Mutational analysis of a minibinder against a Chryseobacterium sigma-70 region 2 protein

A binder at this site had to cover aliphatic and aromatic side chains on several helices and a loop, while accommodating the lysines and exposed backbone around them. The target was an RNA polymerase sigma-70 region 2 domain-containing protein from Chryseobacterium, and the binder was a helical minibinder of 76 residues. All complexes were modelled, and all binding outcomes were predicted from them rather than measured.

Target sequence: MTKDVLQKYTDYELCSLIQQKNKSGFDLLYDQYCCLLYGLALKSVRSPEAAVEIVTITFENAWKTIHLYNHRKMKLSVWLVIVFINSTKKYLSSKNIAYTYNPKNFPSFIFDVVQDKAS

Starting binder sequence: MDDMTEEELIKILNERLDIYDRLLDEALESLKGRVSAAFIRMRFAYAFIDSGVNEEVLQKELAEFIKFIEEIEEEQ

Modelled complex:
Amino acid sequence: MTKDVLQKYTDYELCSLIQQKNKSGFDLLYDQYCCLLYGLALKSVRSPEAAVEIVTITFENAWKTIHLYNHRKMKLSVWLVIVFINSTKKYLSSKNIAYTYNPKNFPSFIFDVVQDKAS
Amino acid sequence: MDDMTEEELIKILNERLDIYDRLLDEALESLKGRVSAAFIRMRFAYAFIDSGVNEEVLQKELAEFIKFIEEIEEEQ
Repeated sequence: MTKDVLQKYTDYELCSLIQQKNKSGFDLLYDQYCCLLYGLALKSVRSPEAAVEIVTITFENAWKTIHLYNHRKMKLSVWLVIVFINSTKKYLSSKNIAYTYNPKNFPSFIFDVVQDKAS
Repeated sequence: MDDMTEEELIKILNERLDIYDRLLDEALESLKGRVSAAFIRMRFAYAFIDSGVNEEVLQKELAEFIKFIEEIEEEQ
């Protein structure tokens, strides 16, 4: 019962746990945001496999750069979506996948990927 | 290369994620111990992304979800 209820941490507290290399801090970050990031990725790329790769890369980049996060400048959720946006741009470019970038569509089609519907 | 500055992006994200974060917190508290947090997060992420960030739509979806859970509990 209590294990099913996510305790609320401030952005600073969660960030501090992750910066201390505390595995529980990273697990909390993942649990809190993985569904949102997966949905954002899937909406854009419409491939579950590609969406999983983008989410994985996003969390790897978040882990590597969380020391640069400043809770006084923006919310953690905002920062993480920015990491997602940049990670997705890099992913799509590395795969030579053409896209347009429409950040005003957030949370819908931030990236409009050209896809062949005949598949 | 885009017309949008970093400050404009942060403003848009902040406004829309504030709606998501607040309503998700309400859902998690309202359904604590009745539905798993993972399921609530999944359901709400889908609603948020699909709705285009209409707070009234999201509030309605939350209310309907709570009502659905209550109906199942009453039938038990």

The binder initially met the target mainly through its first two helices. Each set of mutations was made in the working design, meaning the best binder up to that point.

Design 1. The mutations L9F, I10Q and F48L replaced a leucine on target I85, an isoleucine on target M74 and a phenylalanine against target L36, F106 and P107. When the binder took them on, its predicted engagement was severely impaired. Binder F9 added target P103 and Q10 stayed on target M74, but L48 kept only target P107, and binder I49 lost target L36. Leucine was probably too small to span the phenylalanine's site, although the other mutations may have contributed.

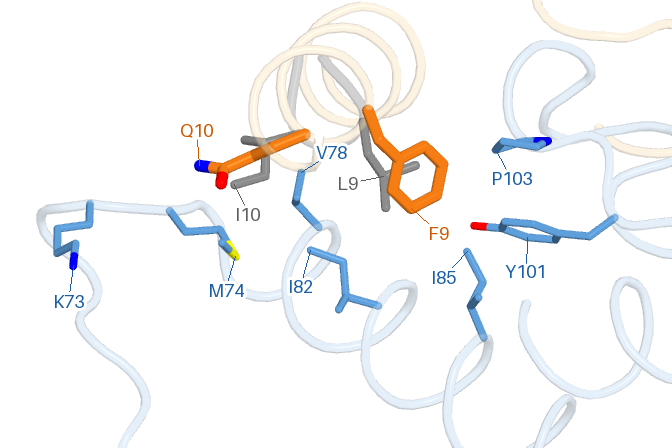
L9F and I10Q, with old side chains in gray, new ones in orange and target residues, including M74, I85 and P103, in blue. Throughout, dashed lines are the polar contacts of just the one model drawn; the text goes by what most predictions agree on, which may be fewer bonds.

Design 2. Before I10V, L17I and M42L, binder I10 rested on target M74, L17 lay against target S77, V78, V81 and F106, and M42 grazed target C35. As long as these mutations were included, the binder was expected to underperform the working design. The shorter V10 only brushed the target, I17 kept the same partners, and L42 settled onto target C35. Branching near the backbone at position 17 may have suited the helix less well, but no cause was isolated.

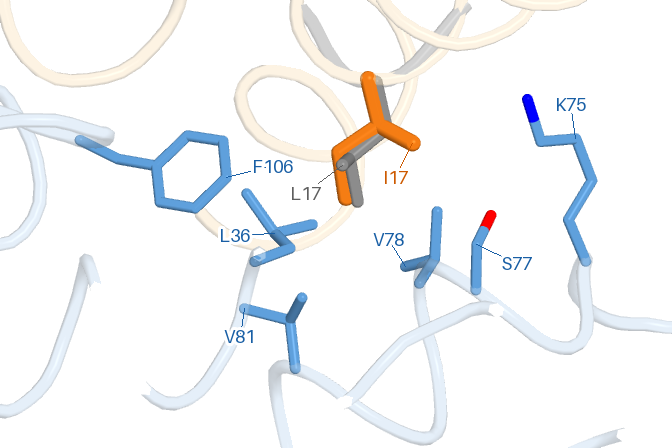
L17I with target S77, V78, V81 and F106.

Design 3. D2N altered a loop residue with no lasting contact, Y20R a tyrosine on target L36, and R41N an arginine on target Q32. Judged against the working design, the predicted hold was far looser. The binder could not be placed reliably, so its new contacts were unknown. One plausible cause was the exchange of an aromatic ring for a charge beside a target leucine.

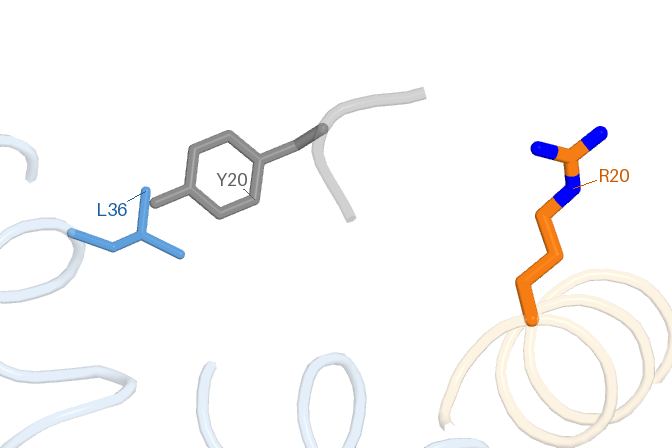
Y20R near target L36, with the variant laid onto the earlier design's pose.

Design 4. L9F, F44A and F48V changed the leucine on target I85, a phenylalanine without a stable target partner, and the ring against target L36, F106 and P107. This form was predicted to grip the target much less tightly. No dependable binding arrangement emerged. Valine probably could not fill the space at position 48, and removing F44 may also have disturbed the binder's own packing.

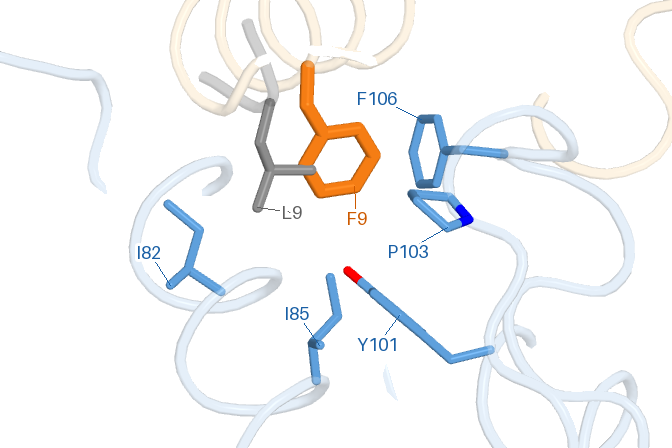
L9F with target I82, I85, Y101 and P103.

Design 5. L24V lay in the binder's first helix, and V57E and E74A in its third; none of the original residues touched the target consistently. The computed verdict was an improved binder, and it became the working design. The new side chains also made no lasting target contact, but binder D21 gained a hydrogen bond to target Y33. A small adjustment in helix packing could have been responsible, though direct contacts did not explain the gain or single out a mutation.

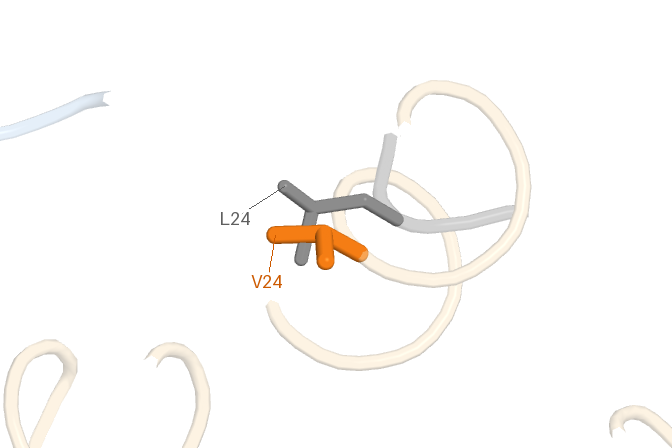
L24V, with no target residue close enough to be drawn.

Design 6. L13V shortened a leucine set among target V78, V81, I82 and F106, N14E replaced an asparagine that skimmed target K75 and V78, and A45R enlarged an alanine on target C35 and L36. The net prediction was poorer binding. Binder V13 lost target I82, which binder L9 and I10 picked up. E14 leaned on target V78, and R45 added a hydrogen bond to the backbone of target C35. Reduced burial at position 13 or crowding at 45 may have outweighed the added contacts.

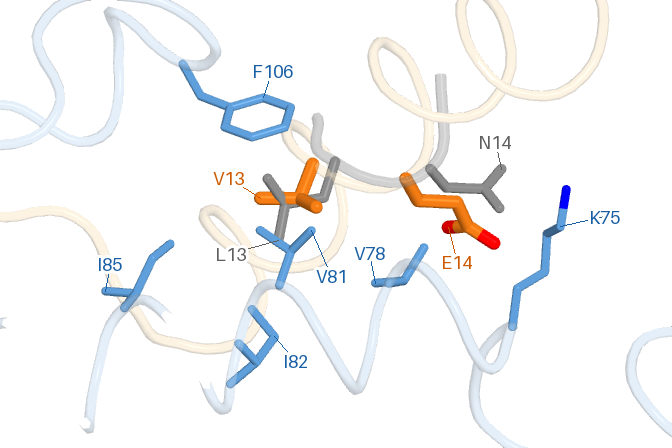
L13V and N14E with target K75, V78, V81, I82 and F106.

Design 7. L9F, D50G and G52P replaced a leucine now only lightly touching target I82, I85, Y101 and P103, an aspartate paired with target K43, and a loop glycine grazing target P107. Once the binder carried them, its modelled engagement was impaired. F9 lay against target I85 and P103, and binder I49 and V53 gained contacts with target S108 and P107, respectively. However, the salt bridge to target K43 vanished, as did the links from binder E6, I10 and D21 to target K73, M74 and Y33. Moving a glycine and adding a proline near the end of the second helix may have shifted the binder's seating.

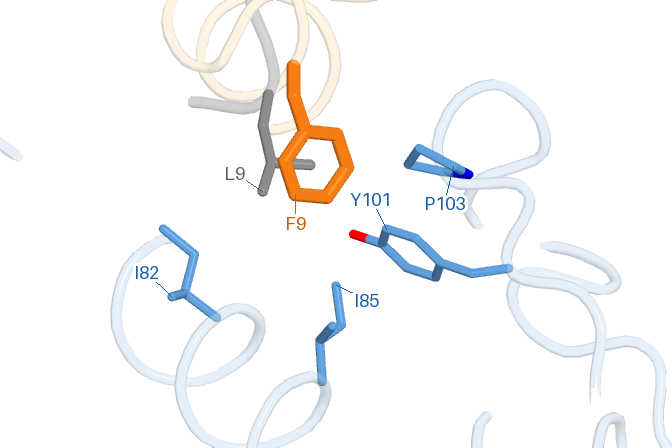
L9F alongside target I82, I85, Y101 and P103.

Design 8. L17F, D18F and Y20P all fell in the first helix, where L17 met target S77, V78, V81 and F106, D18 paired with target K75, and Y20 covered target Y33 and L36. With these included, the binder was expected to fall far short of the working design. Its position on the target was unresolved. Proline lacks the backbone hydrogen that a helix needs and probably distorted this one, while phenylalanine could have crowded position 17 and could not supply the charge at 18.

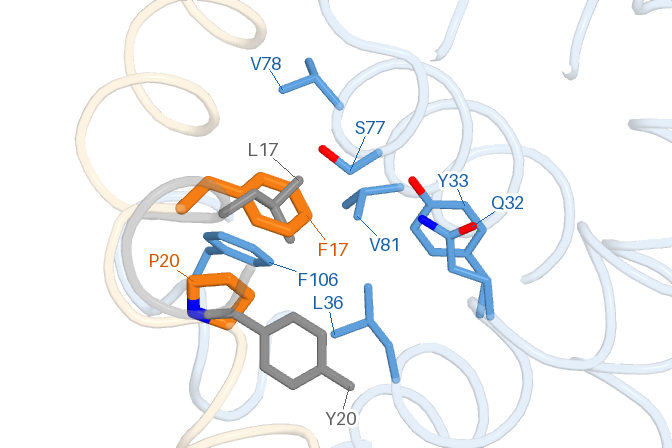
L17F and Y20P with target Y33, L36, V78, V81 and F106.

Design 9. D18Y and D21S replaced two aspartates paired with target K75, the second also bonded to target Y33, while A45N replaced the alanine on target C35 and L36. Relative to the working design, the computed hold was looser. Neither Y18 nor S21 kept a stable contact, N45 retained the alanine's partners, and binder E6 lost target K73. The loss of charge pairing with the target's lysines was a likely contributor.

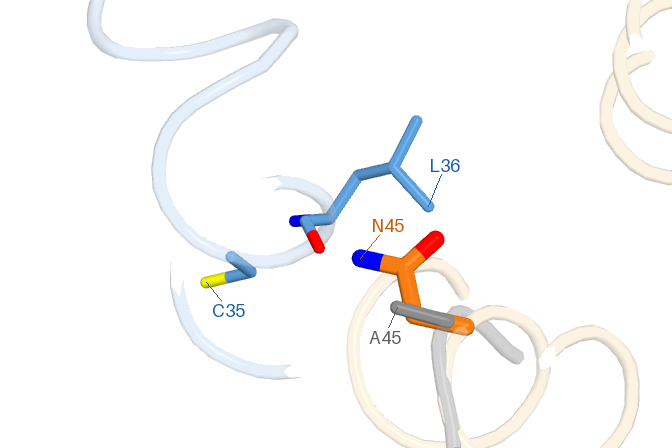
A45N with target C35 and L36.

Design 10. L9K changed the leucine loosely touching the patch around target I85, and Y46M a tyrosine with no persistent contact. R16Q replaced an arginine that lay on target F106 and hydrogen-bonded to the backbone of target K104 and F106. The resulting form was predicted to grip far less tightly. It gave no trustworthy complex, leaving the cause open, but a lysine facing a largely nonpolar patch was a reasonable suspect.

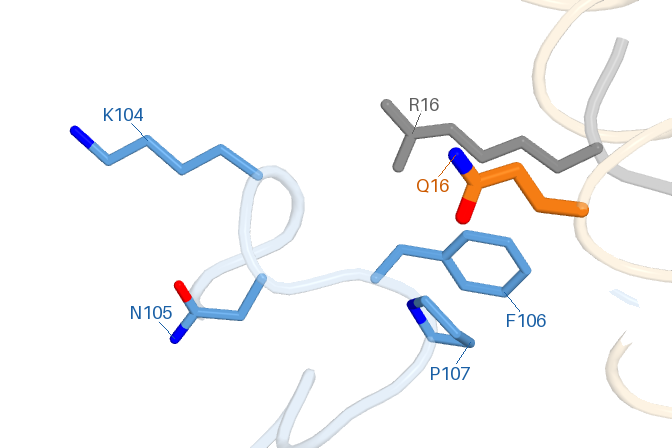
R16Q with target K104, N105, F106 and P107.

Design 11. R16L, A45E and G52N replaced the same backbone-bonding arginine, the alanine on target C35 and L36, and the glycine near target P107. The predicted verdict was a greatly impaired binder. No contacts could be assigned with confidence. Glutamate may have forced bulk and charge into a close nonpolar contact at position 45, although its effect could not be separated from the other two.

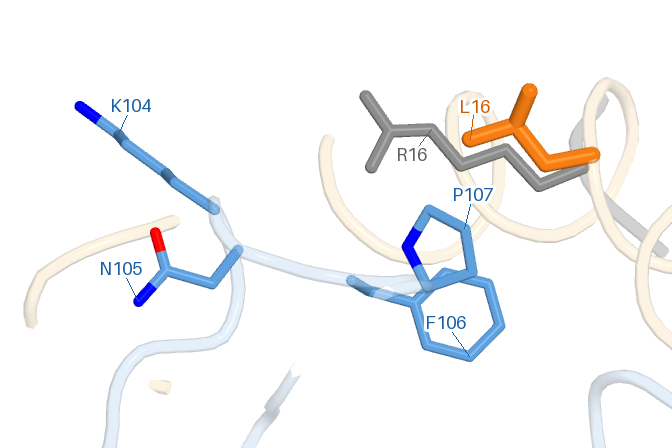
R16L beside target K104, N105, F106 and P107.

Design 12. I10Y, Y20I and R41K altered the isoleucine on target M74, the tyrosine on target Y33 and L36, and the arginine on target Q32. Overall, much poorer binding was predicted. Y10 reached target I82 as well as M74, and K41 stayed on target Q32, but I20 made no lasting contact. Binder E6, L17 and D21 also lost target K73, V81 and Y33, respectively. Isoleucine apparently lacked the ring's reach at position 20, and the bulkier Y10 may have displaced the helix.

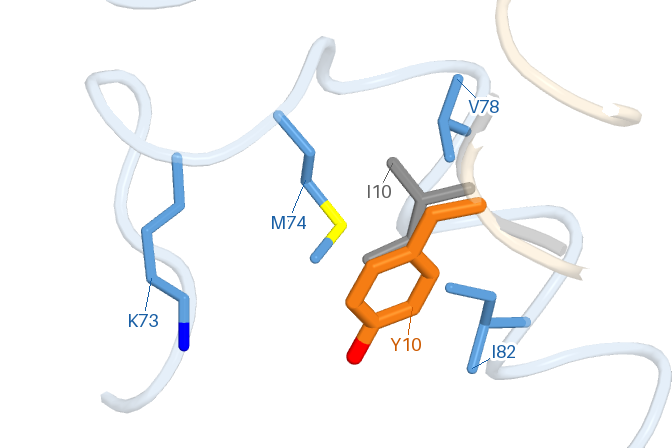
I10Y with target K73, M74, V78 and I82.

Design 13. M4Y, L13R and F48H replaced a methionine on target P103 and K104, the leucine among target V78, V81, I82 and F106, and the phenylalanine on target L36, F106 and P107. When the binder took these on, its expected engagement was sharply reduced. The model settled on no credible placement. Burying arginine among nonpolar residues was probably costly, and histidine offered a smaller, more polar ring at position 48.

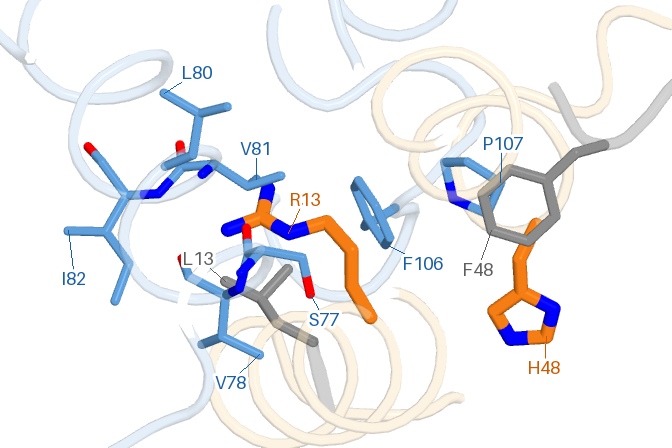
L13R and F48H with target V78, V81, I82, F106 and P107, the variant superimposed on the earlier design's pose.

Design 14. L13Q, Y20K and F48V changed the leucine in the patch around target V81, the tyrosine on target Y33 and L36, and the phenylalanine bridging target L36, F106 and P107. As long as it carried them, the binder was predicted to trail the working design by a wide margin. Its bound orientation was uncertain. Making two nonpolar contacts polar and shrinking a third probably removed much of the hydrophobic burial.

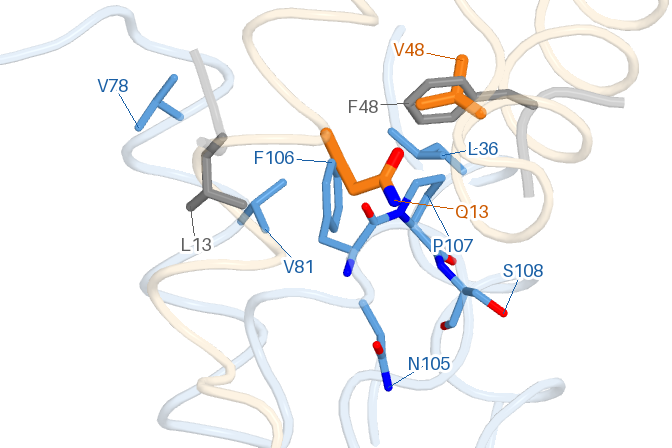
L13Q and F48V with target L36, V78, V81, F106 and P107, the variant overlaid on the earlier design's pose.

Design 15. M4I, N14E and M42E replaced the methionine on target P103 and K104, the asparagine skimming target K75 and V78, and a methionine now resting on target C35. Judged against the working design, the predicted hold was firmer, and these mutations were carried forward. I4 and E42 kept their predecessors' partners and E14 settled against target V78, although binder D21 lost its salt bridge to target K75. Closer packing, or added negative charge near a lysine-rich site, may have helped, but neither glutamate formed a salt bridge and no mutation could be credited alone.

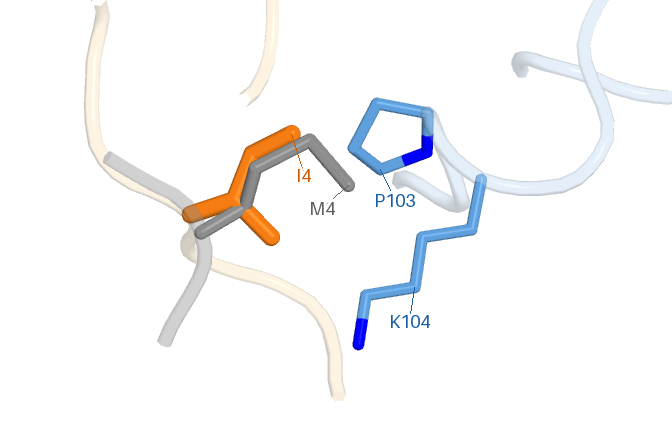
M4I with target P103 and K104.

Design 16. D2L, I4D and F48M changed an aspartate brushing target Y101 and P103, the new isoleucine on target P103 and K104, and the phenylalanine on target L36, F106 and P107. In the model, this form gripped much less tightly. Neither L2 nor D4 held a contact, and M48 kept only target P107. Binder Y20 and D21 lost target Y33 and binder I49 lost target L36, although binder D25 and V53 gained target K8 and P107. Methionine thus behaved like leucine in design 1, suggesting a need for the ring at 48; the charge at position 4 probably added to the loss.

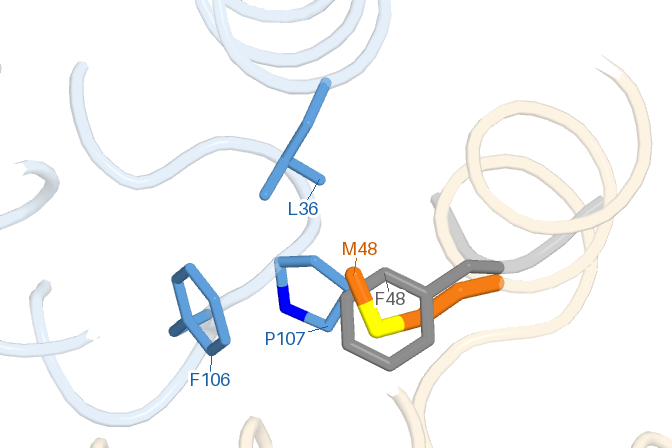
F48M with target L36, F106 and P107.

Design 17. I10V, R16L and I49L replaced the isoleucine on target M74, the arginine bonded to the backbone of target K104 and F106, and an isoleucine on target L36, G39, L40 and K43. The computed verdict was a roughly equivalent binder, and the working design was retained. V10 made only glancing contacts, L16 stayed on target F106 without the hydrogen bonds, and L49 lost target K43. Binder D21 regained target K75, and binder V53 met target P107. The arginine's hydrogen bonds therefore seemed either dispensable or offset by these gains, which pointed more toward the other mutations in designs 10 and 11.

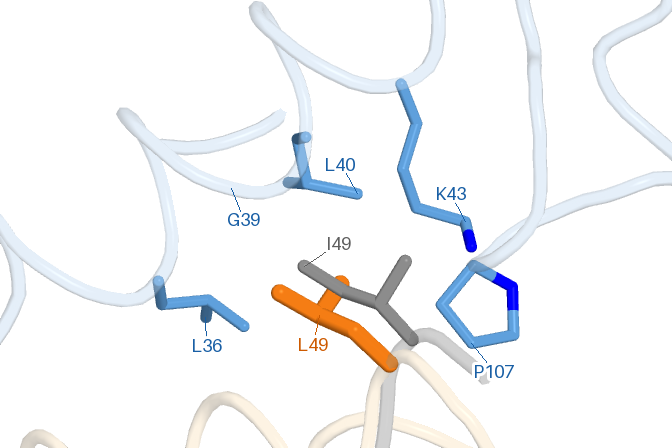
I49L with target L36, G39, L40 and K43.

Design 15 was the best overall. It carried M4I, N14E, L24V, M42E, V57E and E74A, had a confidently modelled interface, and was predicted to bind better than the starting design.

Final binder sequence: MDDITEEELIKILEERLDIYDRLVDEALESLKGRVSAAFIRERFAYAFIDSGVNEEELQKELAEFIKFIEEIEAEQ

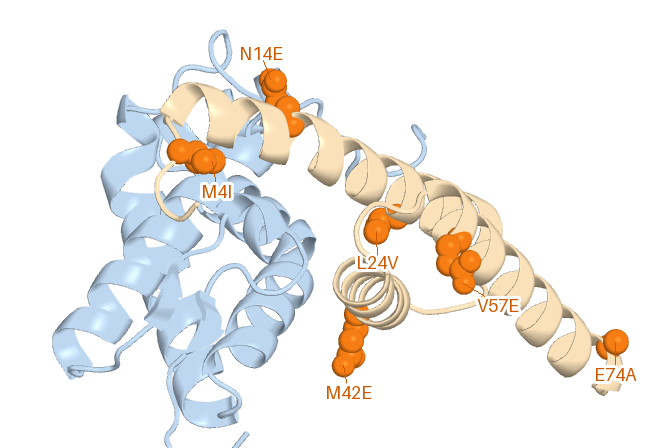
The final complex, with the target in pale blue, the binder in pale orange and side chains that differ from the start as orange spheres.

Because mutations came in groups, preferences at single positions remained inferences. The predictions favored a nonpolar center, with binder leucines 13 and 17 against target V78, V81 and F106. They also favored aromatic rings at two binder positions: Y20 over target Y33 and L36, and F48 between target L36, F106 and P107. A small alanine suited position 45, and aliphatic side chains suited 4, 9, 10 and 49, while 16 accepted leucine in one combination.

Around this center, the predictions favored acidic residues, with binder E6, D18 and D50 paired to target K73, K75 and K43, binder D21 bonded to target Y33, and glutamates accommodated at 14 and 42. They disfavored removing the acids at 18, 21 and 50, replacing either ring, placing proline in the first helix, and introducing charge at binder positions 4, 9, 13, 20 or 45.